A nanobody against a sushi domain-containing protein of Haemonchus placei

The starting design is a nanobody of 126 residues whose three binding loops, CDR1 to CDR3, lie across the strands of its target, a sushi domain-containing protein from Haemonchus placei. All structures and changes in binding described here are computed, not measured.

Target sequence: MGKCSDGREEALPGVCMPLTPPTNGLITYIQAGRQENFEIGTTALLYCMASHAVTGQATVVCSKDGWQPSSGLGTCDPTERQN

Starting nanobody: QVQLQESGGGLVQAGGSLRLSCAASGGTSNILLMAWFRQAPGKAREFAAGILVNNGATDYEDSVKGRFTISRDNAKNTMYLQMNSLKPEDTAVYYCAADSNPYGGSVSDPEAYNYWGKGTQVTVSS

Backbone model:
Amino acid sequence: MGKCSDGREEALPGVCMPLTPPTNGLITYIQAGRQENFEIGTTALLYCMASHAVTGQATVVCSKDGWQPSSGLGTCDPTERQN
Amino acid sequence: QVQLQESGGGLVQAGGSLRLSCAASGGTSNILLMAWFRQAPGKAREFAAGILVNNGATDYEDSVKGRFTISRDNAKNTMYLQMNSLKPEDTAVYYCAADSNPYGGSVSDPEAYNYWGKGTQVTVSS
């Protein structure tokens, strides 16, 4: 993931871009209204498929600065017993 | 605050079908994930099927894929499990579970669910 300092523009104020689900993961969103735009306050949640667990963040929230925390949603990694 | 009530369990011959229902009541507005777990005698409670409420995405434990179908009627706050081609190995108490704390996580981890029904017995005879 590249980032552009000073080059980041908010083409649609108050919205965040859709997130790509990780392998073996599903993303759902909590927001009102239509699902094509993710407004400030929208929560994205990561649910990992059976026998996988979240590594990293399971939730992020849309803010003026984009999805927070900026590290984004985590990954879905296979479990053996715990991990 | 959320109450879950299972129904539809019973005795069925191998190869048969049953449809389980789970009615949710109370403060259901924050429920994002619902699932069926099952517990056979002498075994741990295991994930069978789950559904995300807001987009309808589903997941299944491998041994039930193609035979079980989870669905939900959002207007009635009721989840269903259609169980076809039942085998004696499917004999278990089936529990309805819901997550109303929107943290995400693994659909197969029972600790991800904060509301549970009392269970309904399914017995599949050979």

Numbering runs sequentially along each chain, without an antibody scheme. The binder's Leu33, Leu52, Asp99 and Val107 gather around target Tyr47. CDR2 hydrogen-bonds to the backbone of target Ile27 and Tyr29, while CDR3 pairs backbone to backbone with target Leu46 and Cys48. Each candidate is made from, and compared with, the best design so far, called the reference.

The first candidate has glutamate in place of Leu52, which rests against target Leu26, Thr28 and Tyr47. Carrying this substitution, the nanobody is predicted to be a weaker binder than the reference. No reliable pose emerges, plausibly because a charge is poorly accommodated on this largely nonpolar patch.

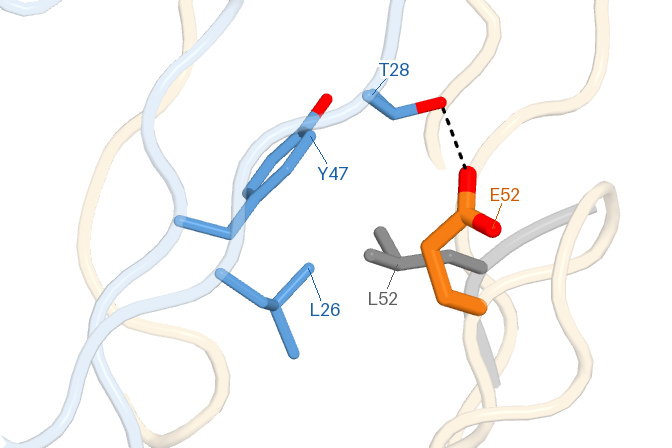
Glutamate (orange) in place of binder Leu52 (gray), with target Leu26, Thr28 and Tyr47 (blue). Each close-up shows one of several predicted models, with close polar atoms joined by dashes; only those that persist from model to model count as bonds in the text.

The next combines asparagine in place of Leu52 with lysine in place of Ser108, which touches target Ala50 and hydrogen-bonds to the Ser51 backbone. The model suggests that the pair greatly loosens binding. The binder's placement becomes uncertain; lost nonpolar contact or crowding by lysine could be responsible.

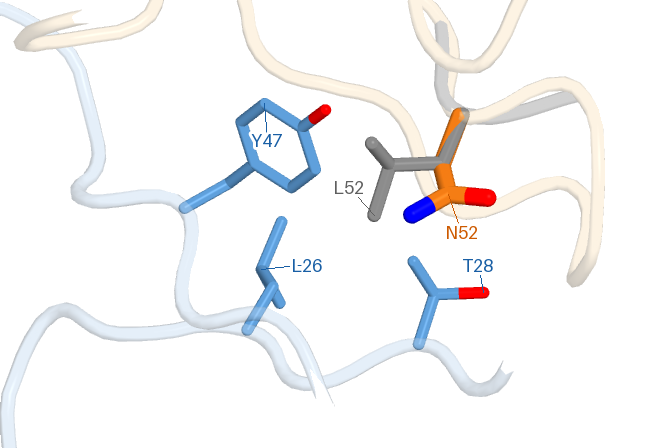
Asparagine in place of Leu52, overlaid on the reference pose beside target Leu26, Thr28 and Tyr47.

Alanine in place of Leu52 presents only a methyl group to the same patch. Given this substitution, the variant is expected to fall short of the reference. Its pose is unresolved. Since alanine adds no polarity, the size of leucine probably matters too.

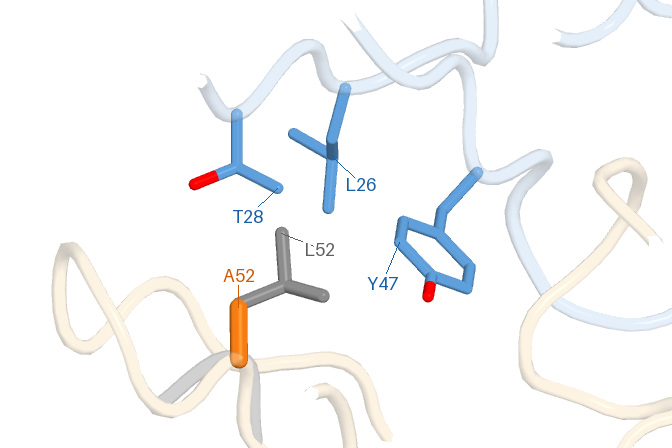
Alanine in place of Leu52, overlaid on the reference pose beside target Leu26, Thr28 and Tyr47.

Glycine in place of Asp59 comes with serine in place of Gly105. The aspartate meets target Met49 and bonds to the Ala50 backbone, while Gly105 pairs with target Leu46 and Cys48. With both substitutions, the target is predicted to be engaged less well. No dependable complex results; serine may crowd the paired backbones, and glycine gives up the aspartate's side chain.

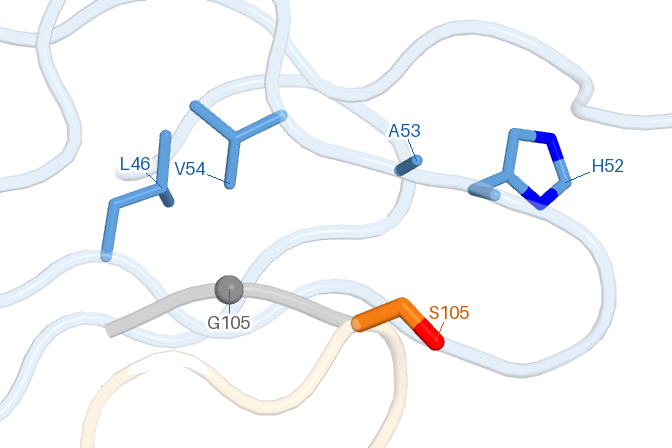
Serine in place of Gly105, near target Leu46, His52, Ala53 and Val54.

In CDR1, isoleucine in place of Leu32 alters a side chain lying against target Ile30. Carrying isoleucine, the nanobody is predicted to bind more strongly, and it becomes the reference. The new residue still meets Ile30, so the contacts do not explain the gain.

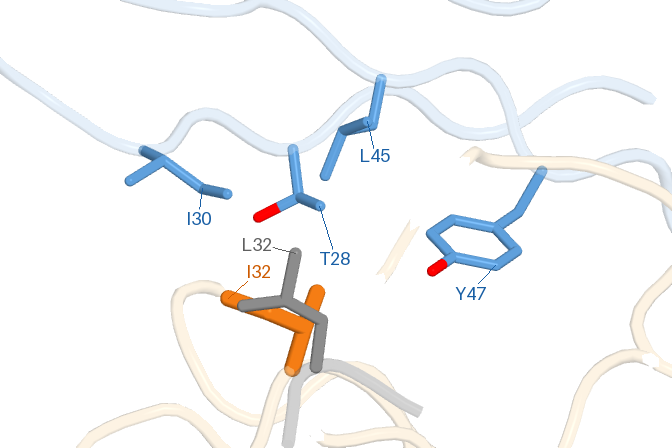
Isoleucine in place of Leu32, near target Thr28, Ile30, Leu45 and Tyr47.

Methionine in place of Leu52, on the patch beside target Tyr47, is paired with arginine in place of Ser106, which hydrogen-bonds to the backbone of target His52. Modeling suggests that these loosen binding considerably. The pose is indeterminate. Methionine remains nonpolar but is more flexible, and arginine may be too long for serine's site.

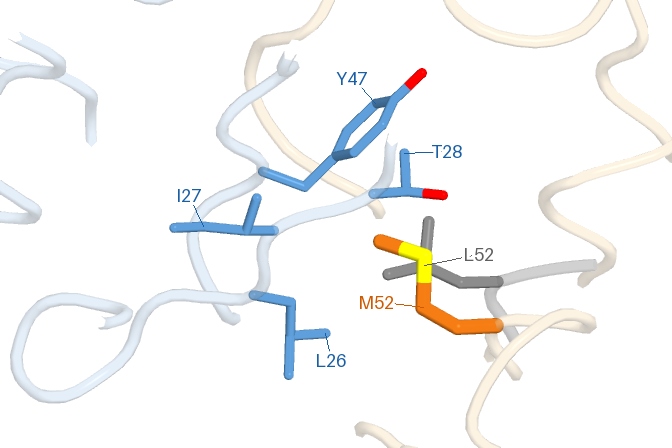
Methionine in place of Leu52, near target Leu26, Ile27, Thr28 and Tyr47.

Isoleucine in place of Asp59 changes the partner of target Met49 and Ala50. The variant is expected to fall short of the reference in binding. Isoleucine touches target Leu26 and Met49 but cannot supply the side-chain bond to Ala50. Although binder Tyr103 gains a backbone hydrogen bond to target Thr59, Val107 loses its hold on target Cys48 and Met49, and Ser108 leaves Ala50. The aspartate may therefore help seat CDR3.

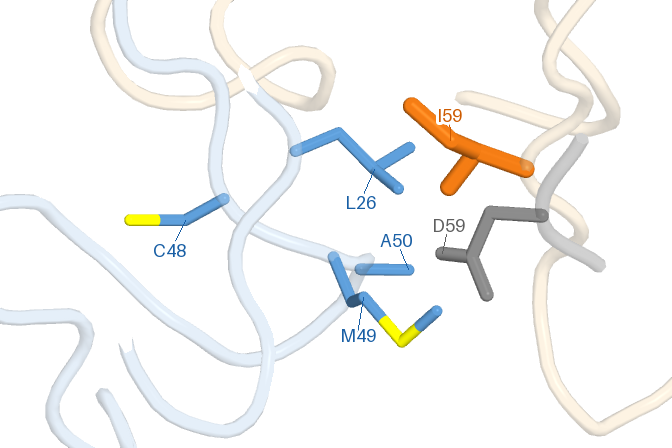
Isoleucine in place of Asp59, near target Leu26, Cys48, Met49 and Ala50.

Another candidate has glutamate in place of that same Asp59 and aspartate in place of Gly104, which grazes target Leu45, Leu46, Tyr47 and Ala58. With these in place, predicted engagement is far poorer. No pose can be trusted; glutamate may overreach the bond to Ala50, or position 104 may lack room for a charged side chain.

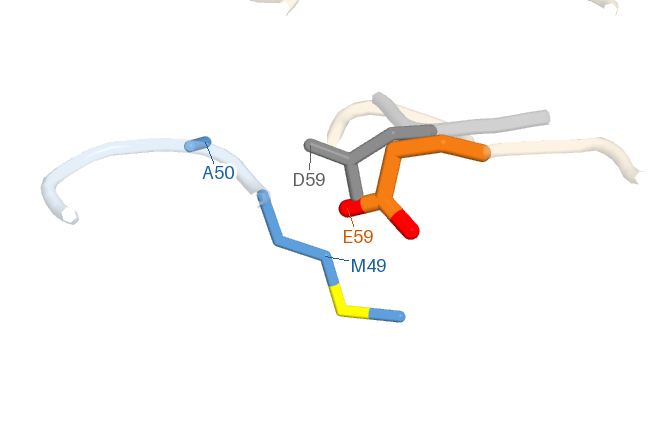
Glutamate in place of Asp59, near target Met49 and Ala50.

Arginine in place of Asn54 accompanies threonine in place of Tyr103. The asparagine bonds to the backbone of target Tyr29, and the tyrosine brushes target Leu45, Tyr47, Ala58 and Thr59. Carrying both, the nanobody is computed to be a stronger binder, and both are kept. Arginine preserves the bond and threonine the light contacts, so neither the cause nor the responsible substitution is evident.

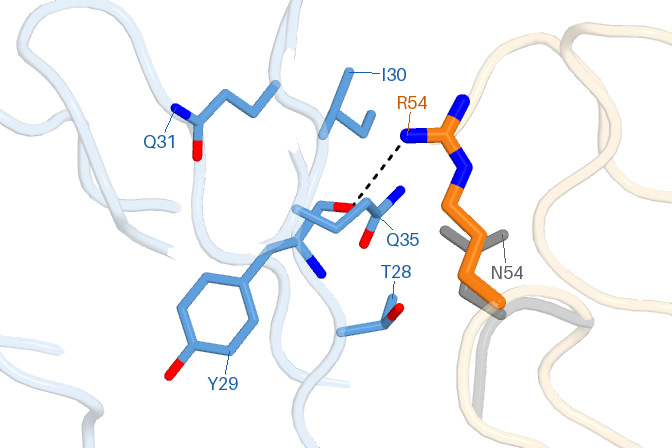
Arginine in place of Asn54, near target Thr28, Tyr29, Ile30, Gln31 and Gln35.

Alanine in place of Arg54, the new partner of target Tyr29, is tried with methionine in place of Asp99, which hydrogen-bonds to target Tyr47. The model suggests a marked loosening of binding. It gives no settled pose, perhaps because neither new side chain can reproduce its predecessor's hydrogen bond.

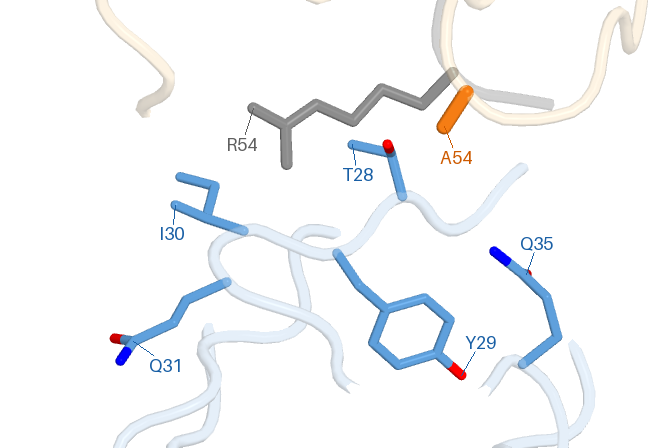
Alanine in place of Arg54, near target Thr28, Tyr29, Ile30, Gln31 and Gln35.

Leucine in place of Ile32, against target Ile30, comes with lysine in place of Asn101, which has no lasting target contact. Given these substitutions, the variant is expected to surpass the reference, and replaces it. Leucine keeps Ile30 and lysine skims target Leu45 and Tyr47, while binder Leu52 loses target Thr28 and binder Pro102 loses target Leu45. Because isoleucine was favored earlier, lysine may supply the gain, but it is not tested alone.

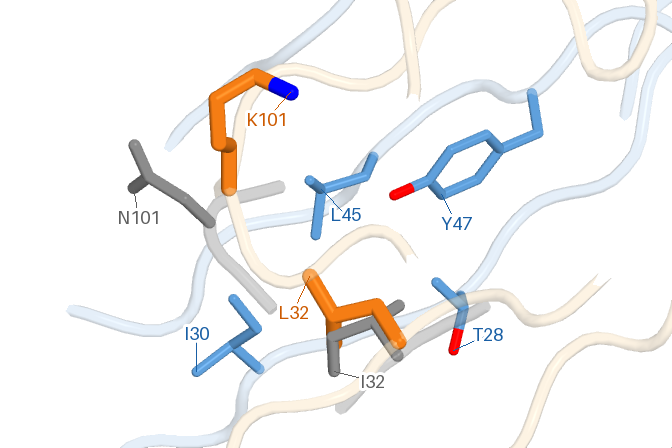
Leucine in place of Ile32 and lysine in place of Asn101, near target Thr28, Ile30, Leu45 and Tyr47.

Leucine in place of Ala112 and aspartate in place of Asn114 alter CDR3 residues that make no consistent contact. With both present, the target is predicted to be engaged better, and this candidate becomes the reference. Leucine reaches target Tyr47, whereas aspartate still has no regular partner. Fuller nonpolar cover of the ring is a plausible reason, although the two effects are not separated.

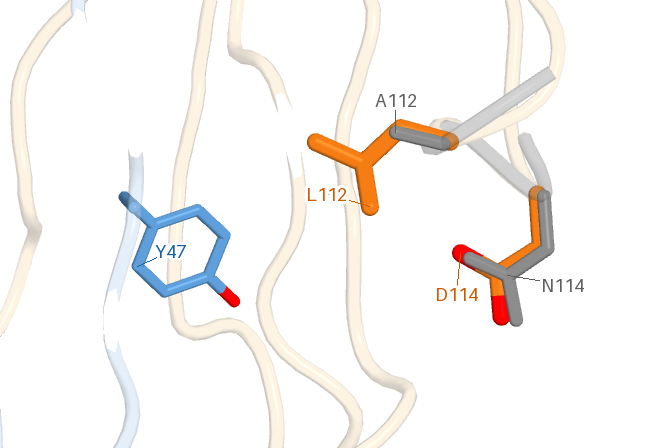
Leucine in place of Ala112 and aspartate in place of Asn114, with target Tyr47.

Alanine in place of Leu33, which lies against target Tyr47, is joined by isoleucine in place of Ser106, the partner of the target's His52 backbone. Carrying these, the nanobody is predicted to be a much weaker binder. Its position is unclear; alanine probably uncovers the ring, and isoleucine has no hydroxyl to offer.

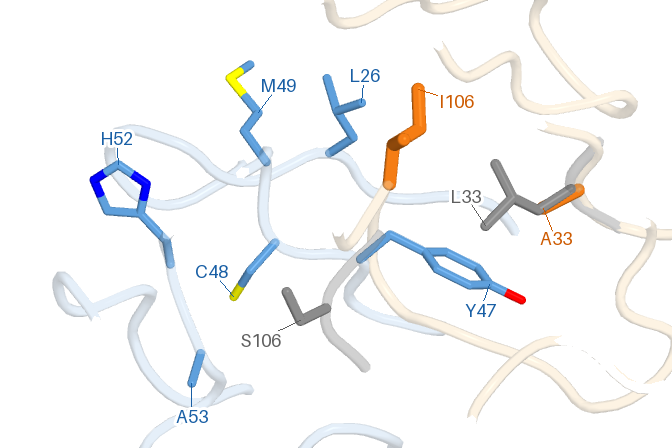
Alanine in place of Leu33 and isoleucine in place of Ser106, overlaid on the reference pose near target Tyr47, Cys48 and His52.

Serine in place of Thr58 trims a residue in only glancing contact with target Leu26. The modeled complex suggests essentially unchanged binding, and the reference stands. Serine keeps that faint contact, and binder Leu52 regains target Thr28. The missing methyl group appears to matter little.

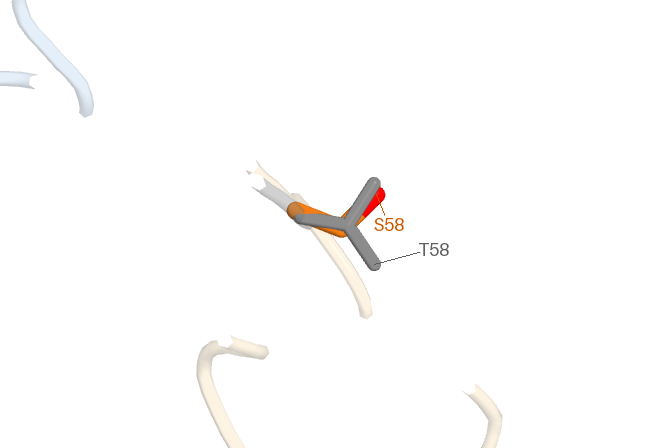
Serine in place of Thr58, with no target residue near enough to be drawn.

Aspartate in place of Leu32, beside target Ile30, is combined with tyrosine in place of Val107, which now lies along target Tyr47 to Ala50 and pairs with the Cys48 backbone. Given both, the variant is expected to fall far short of the reference. No credible pose is found. A charge against Ile30 and a bulky ring in valine's site could each be disruptive.

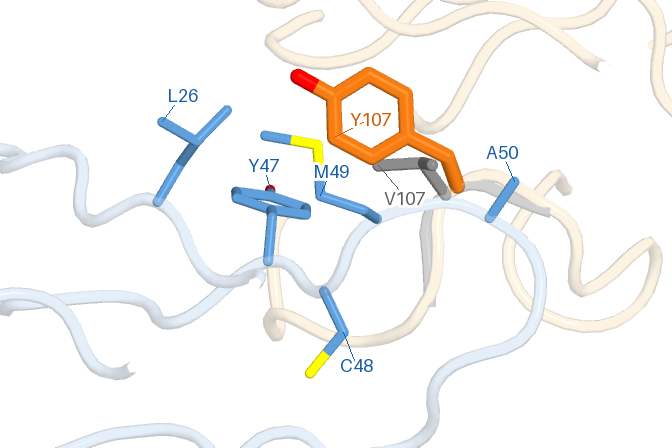
Tyrosine in place of Val107, near target Leu26, Tyr47, Cys48, Met49 and Ala50.

Asparagine in place of Ser106 and leucine in place of Ser108 replace the serines bonded to the backbone of target His52 and Ser51. With these in place, computed engagement is much worse. Asparagine shifts to touch target Ala53 and bond to the Val54 backbone, while leucine rests on Ala50 and Ser51 without a hydrogen bond. The new contacts apparently cannot make up for the original bonds.

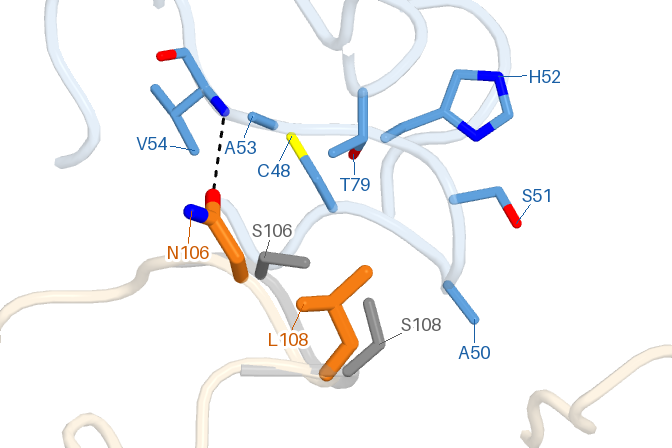
Asparagine in place of Ser106 and leucine in place of Ser108, near target Ala50 to Val54.

The best design overall is the candidate that introduces Leu112 and Asp114. It also carries Arg54, Lys101 and Thr103, has leucine restored at position 32, and is predicted to bind far better than the starting design, with a confidently modeled interface.

Final nanobody: QVQLQESGGGLVQAGGSLRLSCAASGGTSNILLMAWFRQAPGKAREFAAGILVRNGATDYEDSVKGRFTISRDNAKNTMYLQMNSLKPEDTAVYYCAADSKPTGGSVSDPELYDYWGKGTQVTVSS

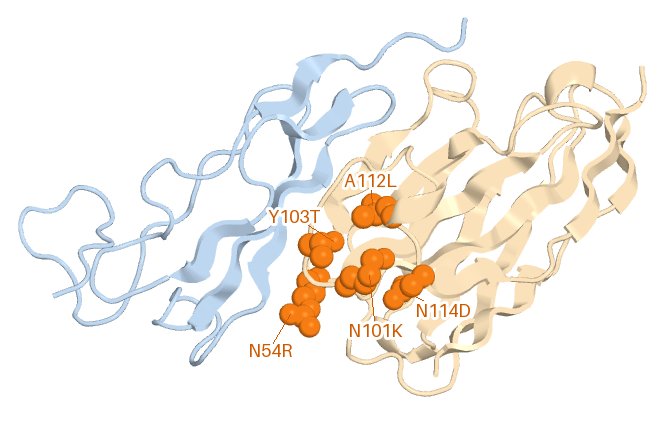
The final complex, with the target pale blue, the binder pale orange and side chains that differ from the start as orange spheres.

The predictions favor a binder that surrounds target Tyr47 with aliphatic side chains, here Leu33, Leu52, Val107 and Leu112, and offers it a hydrogen bond from Asp99. Leucine or isoleucine at binder position 32 suits target Ile30. Much of the remaining interface addresses the target's backbone, through Arg54, Asn55 and Asp59 in CDR2, the main chain of Gly105 and Val107, and the small polar Ser106 and Ser108.

The clearest things to avoid, each predicted from a single substitution, are a small or acidic residue at binder position 52 and the exchange of Asp59 for a nonpolar residue such as isoleucine. Larger side chains from position 104 to 108 are also disfavored, although that evidence comes entirely from paired substitutions. The predicted gains come from candidates that leave this core intact and alter the residues around it.